Q: A methionine, the last residue but one, sits on a helix at the site of interest in the target, 50S ribosomal protein L7ae from Negativicutes. The binder is an antibody Fv, with its heavy chain (HC) and light chain (LC) each numbered sequentially.

Target: MNDQKLASLLGLAQKAGKIASGELSVEKAVKSGKARLIIIASDSSDGTKKKYRDMSQYYQVPLHEVLTKQQLGNCIGKEYRAALTIVDKGFSNAVLKALMQ

Starting design: VH: EVKLVESGGGLVKPGGSLKLSCAASGFTDLVYRMSWVRQTADKRLEWVASIWGTGNAYYSGSVKGRFTISRDIARNILYLQMSSLRSEDTAMYYCARGEIYRSPLDHWGQGTLVTVSS VL: DVVVTQTPLSLPVSLGDQASISCRSSEVVQNPDGNTFLEWYLQKPGQSPKLLIYKASNRAPGVPDRFSGSGSGTDFTLKISRVEAEDLGVYYCFDAFKAPFKFGGGTKLEIK

Backbone model:
């Protein structure tokens, strides 16, 4: 139901410069304390999911698995993305509300 | 104004069960981490459990396997289902809120008393 | 599990005194980027605990500047430069770095 709303929110967050995407950028944002919400693609490998779940637990950043790698990339005007993170409280809250409907 | 109001405390025998509620108002954001913290008669504080807006839950070793933290997002209610209660679970149970990402517990309720006694 | 040790357990003072409370965690309370997730709470008689200090040294909104937090690694200190009657109660440090989270045993600040 909310995939279109979710994609729109992620696109707006990217335009606002509030998305870090790709493995290195997500890791940096999480480790520096800027990350507010991690999104990983549902079709990511088990190894990739474990990596981000461990990171979420250790750094205490919420994580949600949703969409495909293609969909995540498309939402932010990029190719495939296994993971991204939102570095803004307001956008993170809006995305969480869309995810939990 | 953020308000947290706990309820559901009472007297229960060892081995029994009890479900605590925390009615939250003044915020609807899911980025907040919600927690239960308890205080025993000697005034010691113990973190019991926390839950994120994503549904991820964490427990202290003393309650893991016996207690379940949960949320009713639509009603903005936090729960603590307690089972296999022991006398050492006797405490005032506080509901507390923290923002996303390792935020301190910036709002606390007034607590609800749980007494586990033969 | 992390052990958080708080000293003293009781701290009798006269109004106007300086007070100092120590907190030690058995593990380093710091992530790789240098942030320290050590907090201080005050519980006044008949009230719920309230946040006083976060990230070791930052005062919560409304907390007077006579309260100061310091320390890093495993050793932390809360100081009150001039104790007032409203400061009486039990002080708790809290290691909020990683679960399971642990409170110190408390320090009761009371009048001699």
């Amino acid at each position: 139901m909310n995939d279109q709303k979710l994609a729109s929110l992620l696109g707006l967050a990217q335009k606002a410069g509030k998305i870090a995407s790709g493995e290195l950028s997500v890791e940096k944002a999480v480790k520096s304390g800027k990350a507010r919400l991690i999104i990983i693609a549902s079709d990511s490998s088990d190894g990739t999911k474990k990596k981000y779940r461990d990171m979420s637990q250790y750094y205490q950043v919420p994580l949600h698995e949703v969409l495909t790698k293609q969909q995540l990339g498309n939402c932010i005007g990029k190719e495939y993305r296994a993971a991204l993170t939102i570095v803004d409280k307001g956008f993170s809250n809006a995305v969480l509300k869309a995810l939990m409907q | 104004e953020v308000k947290l109001v706990e309820s559901g405390g009472g007297l229960v025998k060892p081995g029994g069960s009890l479900k605590l509620s925390c009615a939250a108002s003044g915020f609807t954001d899911l980025v907040y981490r919600m927690s239960w913290v308890r205080q025993t008669a000697d005034k010691r504080l113990e973190w019991v459990a926390s839950i994120w807006g994503t549904g991820n839950a964490y427990y202290s070793g003393s309650v893991k396997g016996r207690f379940t933290i949960s949320r009713d997002i639509a009603r903005n209610i936090l729960y603590l289902q307690m089972s296999s209660l022991r006398s050492e679970d006797t405490a005032m149970y506080y509901c507390a809120r923290g923002e996303i990402y390792r935020s301190p517990l910036d709002h606390w309720g007034q607590g609800t008393l749980v007494t586990v006694s033969s | 599990d992390v052990v958080v040790t708080q000293t003293p357990l009781s701290l009798p003072v006269s109004l106007g005194d300086q007070a100092s409370i120590s907190c030690r965690s058995s593990e380093v309370v710091q992530n790789p980027d240098g942030n320290t997730f050590l907090e201080w709470y005050l519980q006044k008689p008949g009230q719920s605990p309230k946040l006083l200090i976060y990230k070791a040294s930052n005062r919560a909104p409304g907390v007077p500047d006579r309260f100061s937090g310091s320390g890093s690694g495993t050793d932390f200190t809360l100081k009150i430069s001039r104790v007032e009657a409203e400061d009486l109660g039990v002080y708790y440090c809290f290691d909020a770095f990683k679960a399971p989270f642990k409170f110190g045993g408390g320090t009761k600040l009371e009048i001699k």

How are edits to it judged?

A: Each trial is compared with the best design so far, called the template. All structures and outcomes come from computation, not from measurement. The starting design has no reliably predicted position on the target, so its contacts are unknown.

Q: Is the interaction likely to be reinforced by phenylalanine in place of HC Tyr101, in CDR-H3?

A: No, it is likely undermined. The edit keeps the ring and removes the hydroxyl, but the model is too uncertain to show what that hydroxyl does.

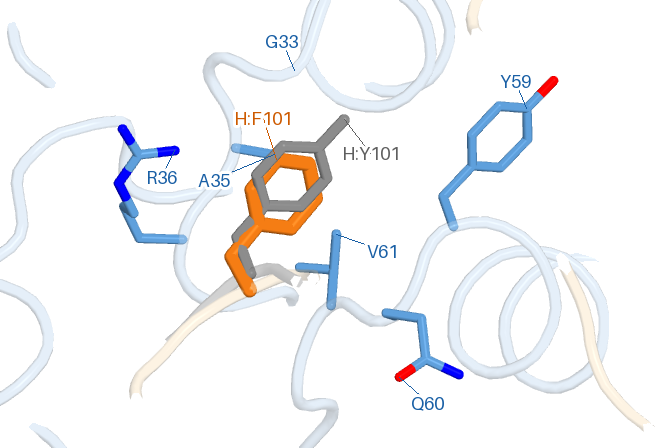
Phenylalanine (orange) in place of HC Tyr101 (gray), with target residues in blue, including Arg36, Tyr59, Gln60 and Val61. The close-ups each come from a single predicted structure, whose polar contacts are dashed; the text counts only contacts that most of the models share.

Q: Can histidine in place of HC Asp29 in CDR-H1, with asparagine in place of LC Phe97 in CDR-L3, be regarded as beneficial?

A: No, the pair is predicted to be detrimental. A negative charge and a hydrophobic ring go at once, and no dependable contacts tell which loss matters.

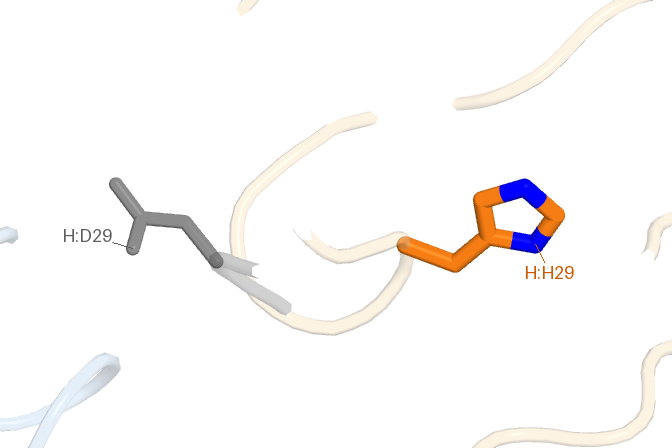
Histidine in place of HC Asp29, with the old binder laid onto the new pose and no target residue near enough to draw.

Q: What is the impact on binding strength of tyrosine in place of HC Asp29, plus threonine in place of HC Trp52 in CDR-H2?

A: Predicted binding strength decreases, and the placement stays unresolved. Both replacements of HC Asp29 fare poorly, which may point to a role for the acid, though neither comes alone.

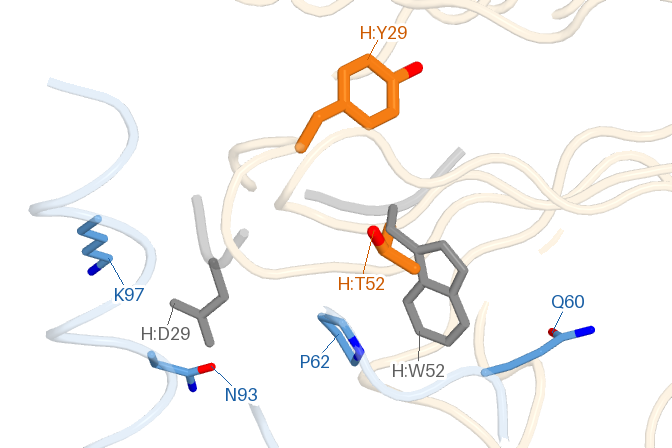
Threonine in place of HC Trp52 and tyrosine in place of HC Asp29, with target Gln60, Pro62, Asn93 and Lys97.

Q: Is leucine in place of HC Tyr58 in CDR-H2, with tryptophan in place of HC Arg102 in CDR-H3, deleterious to binding?

A: Yes, it is computed to be deleterious. Both positions become less polar, but the structure is too doubtful to supply a cause.

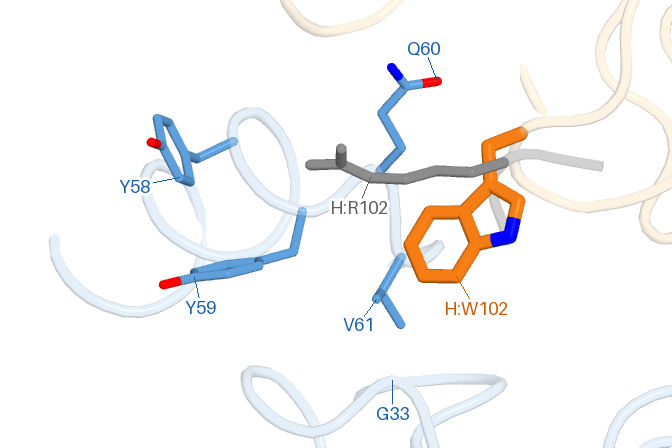
Tryptophan in place of HC Arg102, with target Gly33, Tyr58, Tyr59, Gln60 and Val61.

Q: Is lysine in place of HC Tyr32, in CDR-H1, likely to reinforce the interaction?

A: No, it likely undermines it. A flexible, charged chain replaces a ring that might support the loop, although no trustworthy pose backs that idea.

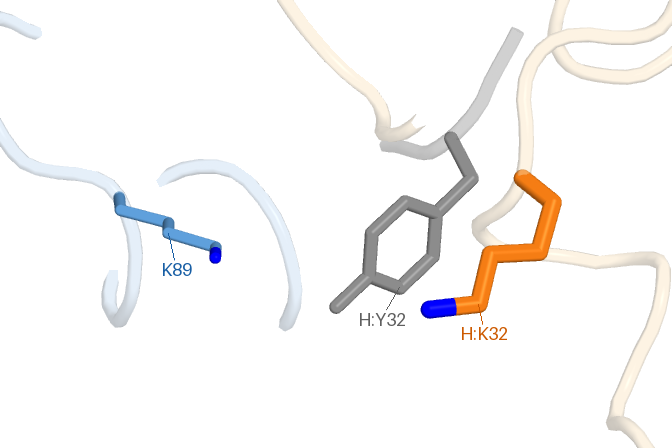
Lysine in place of HC Tyr32, with target Lys89.

Q: Can phenylalanine in place of LC Lys98, in CDR-L3, be regarded as beneficial for engaging the target?

A: No, it is detrimental in the model. Phenylalanine has neither the charge nor the hydrogen-bonding tip of lysine, but any partner for these remains unidentified.

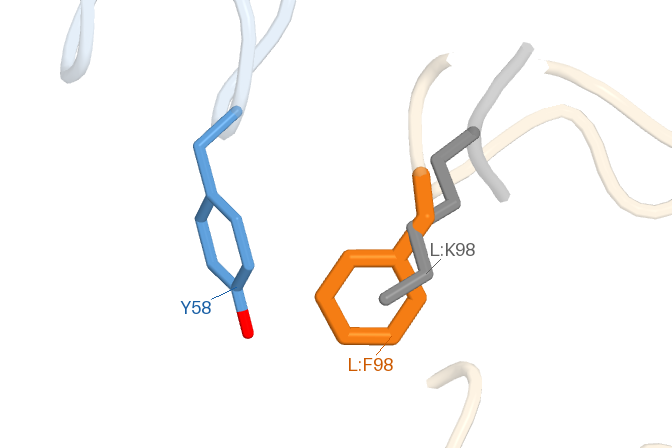
Phenylalanine in place of LC Lys98, with target Tyr58.

Q: How does histidine in place of LC Asp33, in CDR-L1, affect binding strength?

A: Binding strength is expected to decrease. Losing an acid may be unhelpful against a lysine-rich target, but the docking is too unsettled to confirm this.

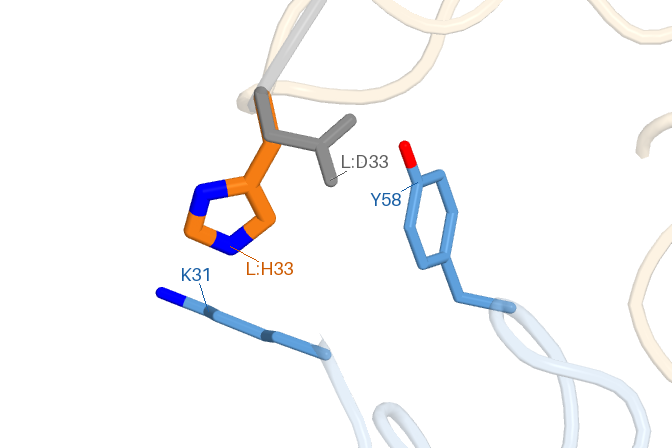
Histidine in place of LC Asp33, with target Lys31 and Tyr58 and the old binder laid onto the new pose.

Q: Is it deleterious to put leucine in place of HC Asn56 in CDR-H2 and tyrosine in place of LC Asn35 in CDR-L1?

A: Yes, the prediction is that it is. Two small amides give way to bulkier, more hydrophobic groups, with no credible interface to explain the result.

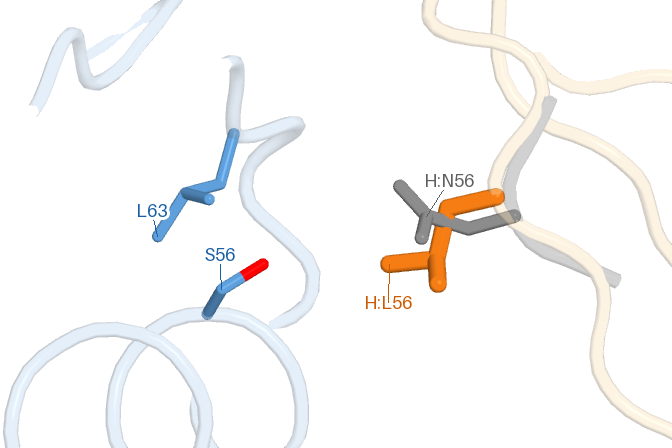
Leucine in place of HC Asn56, with target Ser56 and Leu63.

Q: Is the interaction likely to be reinforced by aspartate in place of HC Thr28, in CDR-H1?

A: Yes, it is likely reinforced, and this design becomes the template. The antibody now takes a well-defined position, with HC Asp28 forming a salt bridge to target Lys97. Pairing with that lysine plausibly anchors CDR-H1 against the target's C-terminal helix.

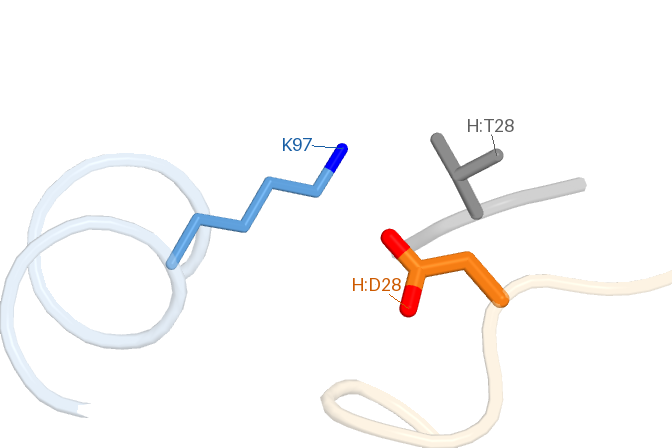
Aspartate in place of HC Thr28, with target Lys97.

Q: In this template, LC Lys98 lies against target Tyr58 and hydrogen-bonds to it. Can arginine in its place be regarded as beneficial?

A: No, it is predicted to be inconsequential, so lysine stays. The arginine finds no lasting contact, which suggests that this template depends little on that link.

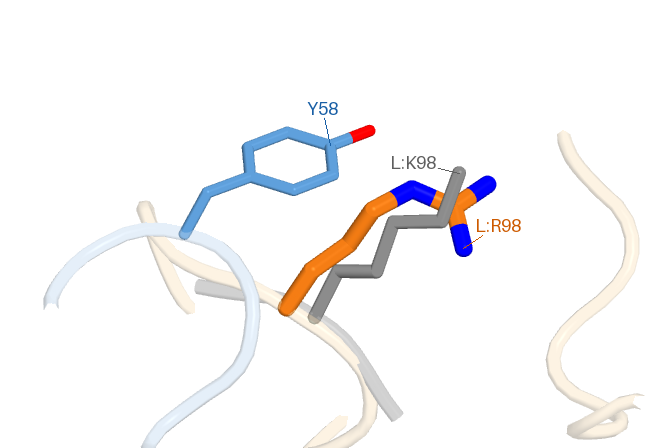
Arginine in place of LC Lys98, with target Tyr58.

Q: In CDR-H2, HC Trp52 rests on target Gln60, Val61 and Pro62, and HC Thr54 meets target Leu63 and Met100. What is the impact of tyrosine in place of HC Trp52 and glutamate in place of HC Thr54?

A: Computed binding strength decreases sharply, and the placement becomes uncertain again. The smaller ring may cover that stretch poorly, or the carboxylate may be costly beside hydrophobic side chains. The trial cannot separate the two.

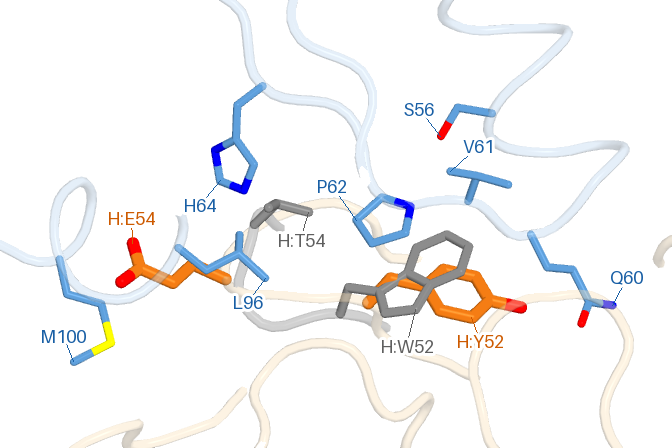
Tyrosine in place of HC Trp52 and glutamate in place of HC Thr54, with target residues including Gln60, Val61, Pro62 and Met100.

Q: HC Asn56 only grazes target Pro62 and Leu63, beside the patch under HC Trp52. Is methionine in place of HC Trp52, with tryptophan in place of HC Asn56, deleterious?

A: Yes, severely so in the model, and no clear pose survives. Every trial replacing HC Trp52 does worse, consistent with a need for its broad, flat ring, but each includes another edit. Here the new tryptophan could also crowd the interface.

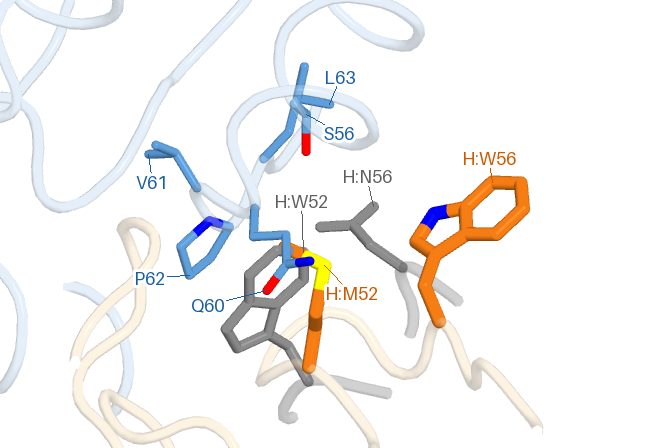
Methionine in place of HC Trp52 and tryptophan in place of HC Asn56, with target Ser56 and Gln60 through Leu63.

Q: LC Ala99, in CDR-L3, makes similarly faint contact, with target Gln57, Tyr58 and Gln60. Are isoleucine in place of HC Asn56 and glutamine in place of LC Ala99 likely to reinforce the interaction?

A: No, they likely undermine it greatly, leaving the antibody without a dependable position. Isoleucine's side chain cannot hydrogen-bond, and glutamine may not fit where alanine does; either could be responsible.

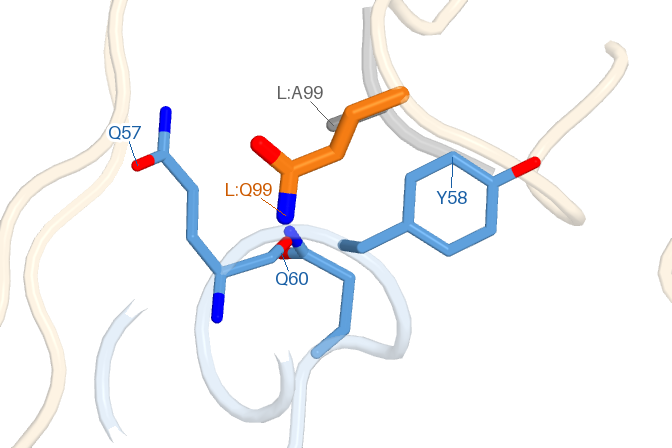
Glutamine in place of LC Ala99, laid onto the earlier design's pose, with target Gln57, Tyr58 and Gln60.

Q: LC Phe97 has no consistent target partner, and HC Asn56 still just brushes target Pro62 and Leu63. Can glutamine in place of HC Asn56, with leucine in place of LC Phe97, be regarded as beneficial?

A: Yes, the predicted benefit is large, and both edits enter the template. HC Gln56 settles against target Pro62 and Leu63, hydrogen-bonding to target Ser56 and the backbone of Leu63. LC Leu97 only skims target Gln60.

Glutamine's extra methylene probably brings the amide within reach of partners that asparagine misses. The leucine, tryptophan and isoleucine tried there have no amide to offer. Still, neither edit is tested alone, so the gain belongs to the pair.

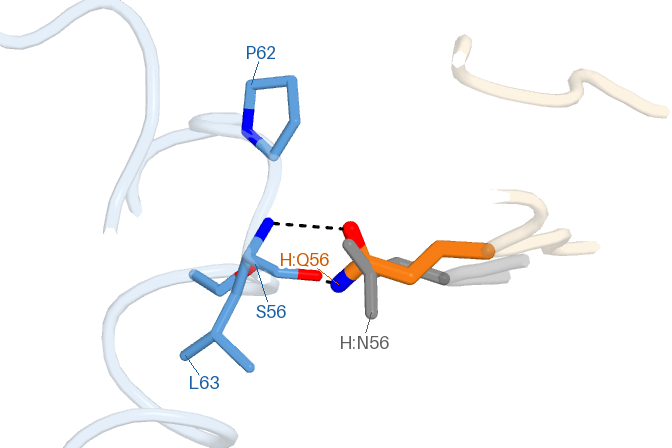
Glutamine in place of HC Asn56, with target Ser56, Pro62 and Leu63.

Q: LC Pro32, in CDR-L1, sits against target Tyr59. What does glutamate in its place do to binding strength?

A: Modelled binding strength decreases. The glutamate leaves target Tyr59 and lies along target Lys31 without forming a salt bridge. That seems a poor exchange for proline, which fits well against aromatic rings and stiffens a loop.

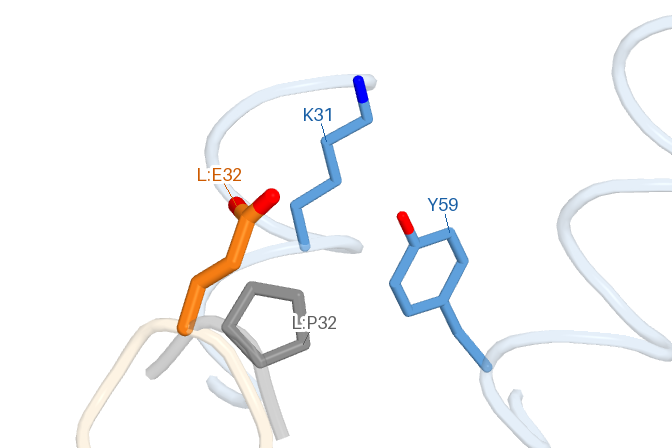
Glutamate in place of LC Pro32, with target Lys31 and Tyr59.

Q: HC Leu30 nestles among target Leu96, Lys97 and Met100, its backbone hydrogen-bonded to target Asn93, while HC Tyr58 holds no stable contact. Is tyrosine in place of HC Leu30, with leucine in place of HC Tyr58, deleterious?

A: Yes, it is predicted to be highly deleterious. HC Tyr30 keeps the same three neighbours but loses the hydrogen bond. HC Leu58 meets target Gln57, while nearby HC Gln56 loses its packing against target Pro62 and Leu63. The larger ring may displace the antibody, or HC Leu58, also part of an earlier losing pair, may unsettle CDR-H2.

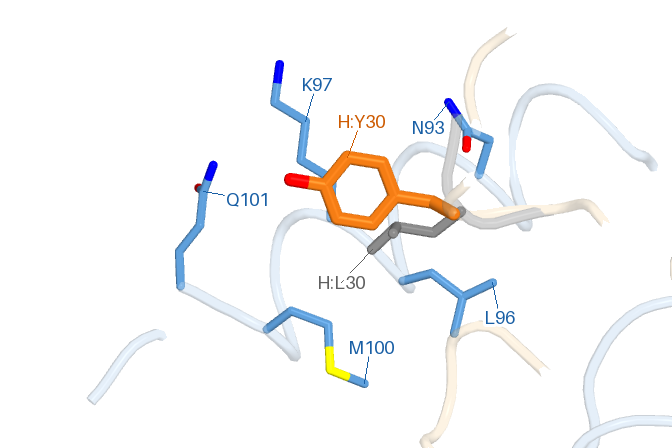
Tyrosine in place of HC Leu30, with target residues including Asn93, Leu96, Lys97 and Met100.

Q: In the current template, LC Lys98 scarcely reaches target Tyr58. Is the interaction likely to be reinforced by arginine in place of LC Lys98 here?

A: Yes, it is likely reinforced, and the edit is kept. LC Arg98 lies against target Tyr58 and hydrogen-bonds to it, and LC Asp33 gains a backbone-to-backbone hydrogen bond with target Lys31.

The same edit is neutral in the earlier template, where lysine already engages the tyrosine. HC Gln56 and LC Leu97 may shift the fit enough for arginine's longer reach to matter.

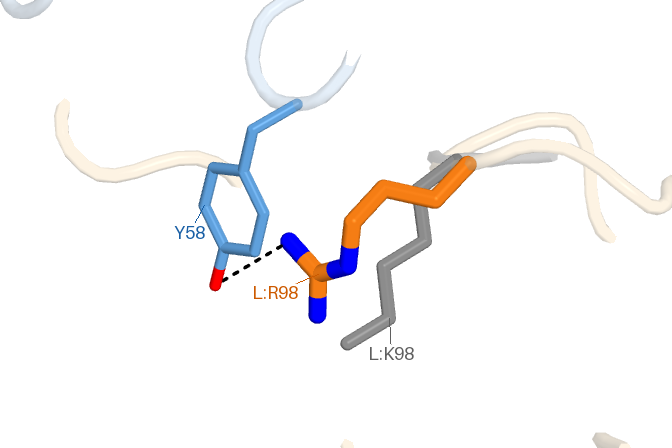
Arginine in place of LC Lys98, with target Tyr58.

Q: Which design is best overall?

A: The one with aspartate in place of HC Thr28, glutamine in place of HC Asn56, leucine in place of LC Phe97 and arginine in place of LC Lys98. It is predicted to bind far better than the start, with a confidently modelled interface.

Its sequence: VH: EVKLVESGGGLVKPGGSLKLSCAASGFDDLVYRMSWVRQTADKRLEWVASIWGTGQAYYSGSVKGRFTISRDIARNILYLQMSSLRSEDTAMYYCARGEIYRSPLDHWGQGTLVTVSS VL: DVVVTQTPLSLPVSLGDQASISCRSSEVVQNPDGNTFLEWYLQKPGQSPKLLIYKASNRAPGVPDRFSGSGSGTDFTLKISRVEAEDLGVYYCFDALRAPFKFGGGTKLEIK

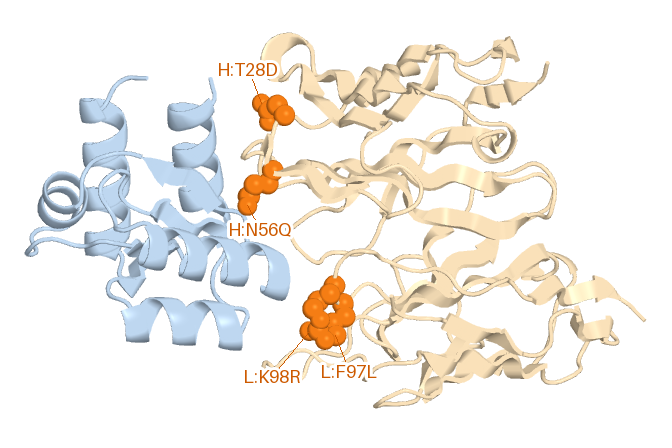
The whole final complex, with the target pale blue, the binder pale orange and side chains that differ from the start as orange spheres.

Q: What does this target want from a binder?

A: Along the target's C-terminal helix, the predictions favor acids around compact hydrophobic residues. HC Asp28 pairs with target Lys97, HC Glu99 pairs with target Lys89, and HC Asp29 hydrogen-bonds to target Asn93. HC Leu30 covers target Leu96 and Met100, with HC Val31 against the same helix.

Across target Gln60 to Leu63, they favor broad rings and a long polar side chain. HC Trp52 and HC Tyr101 both meet target Val61, while the amide of HC Gln56 reaches target Ser56 and the Leu63 backbone. At the target's adjacent tyrosines, they favor LC Pro32 against Tyr59, whose backbone hydrogen-bonds to HC Arg102, and LC Arg98 against Tyr58, although this last arginine helps only in the later template.

The predictions disfavor removing the hydroxyl of HC Tyr101, adding charge at HC Tyr32 or LC Pro32, and putting histidine at LC Asp33 or phenylalanine at LC position 98. On the weaker evidence of paired edits, they also disfavor replacing HC Asp29, HC Trp52 or HC Tyr58, enlarging HC Leu30, and making HC position 56 hydrophobic.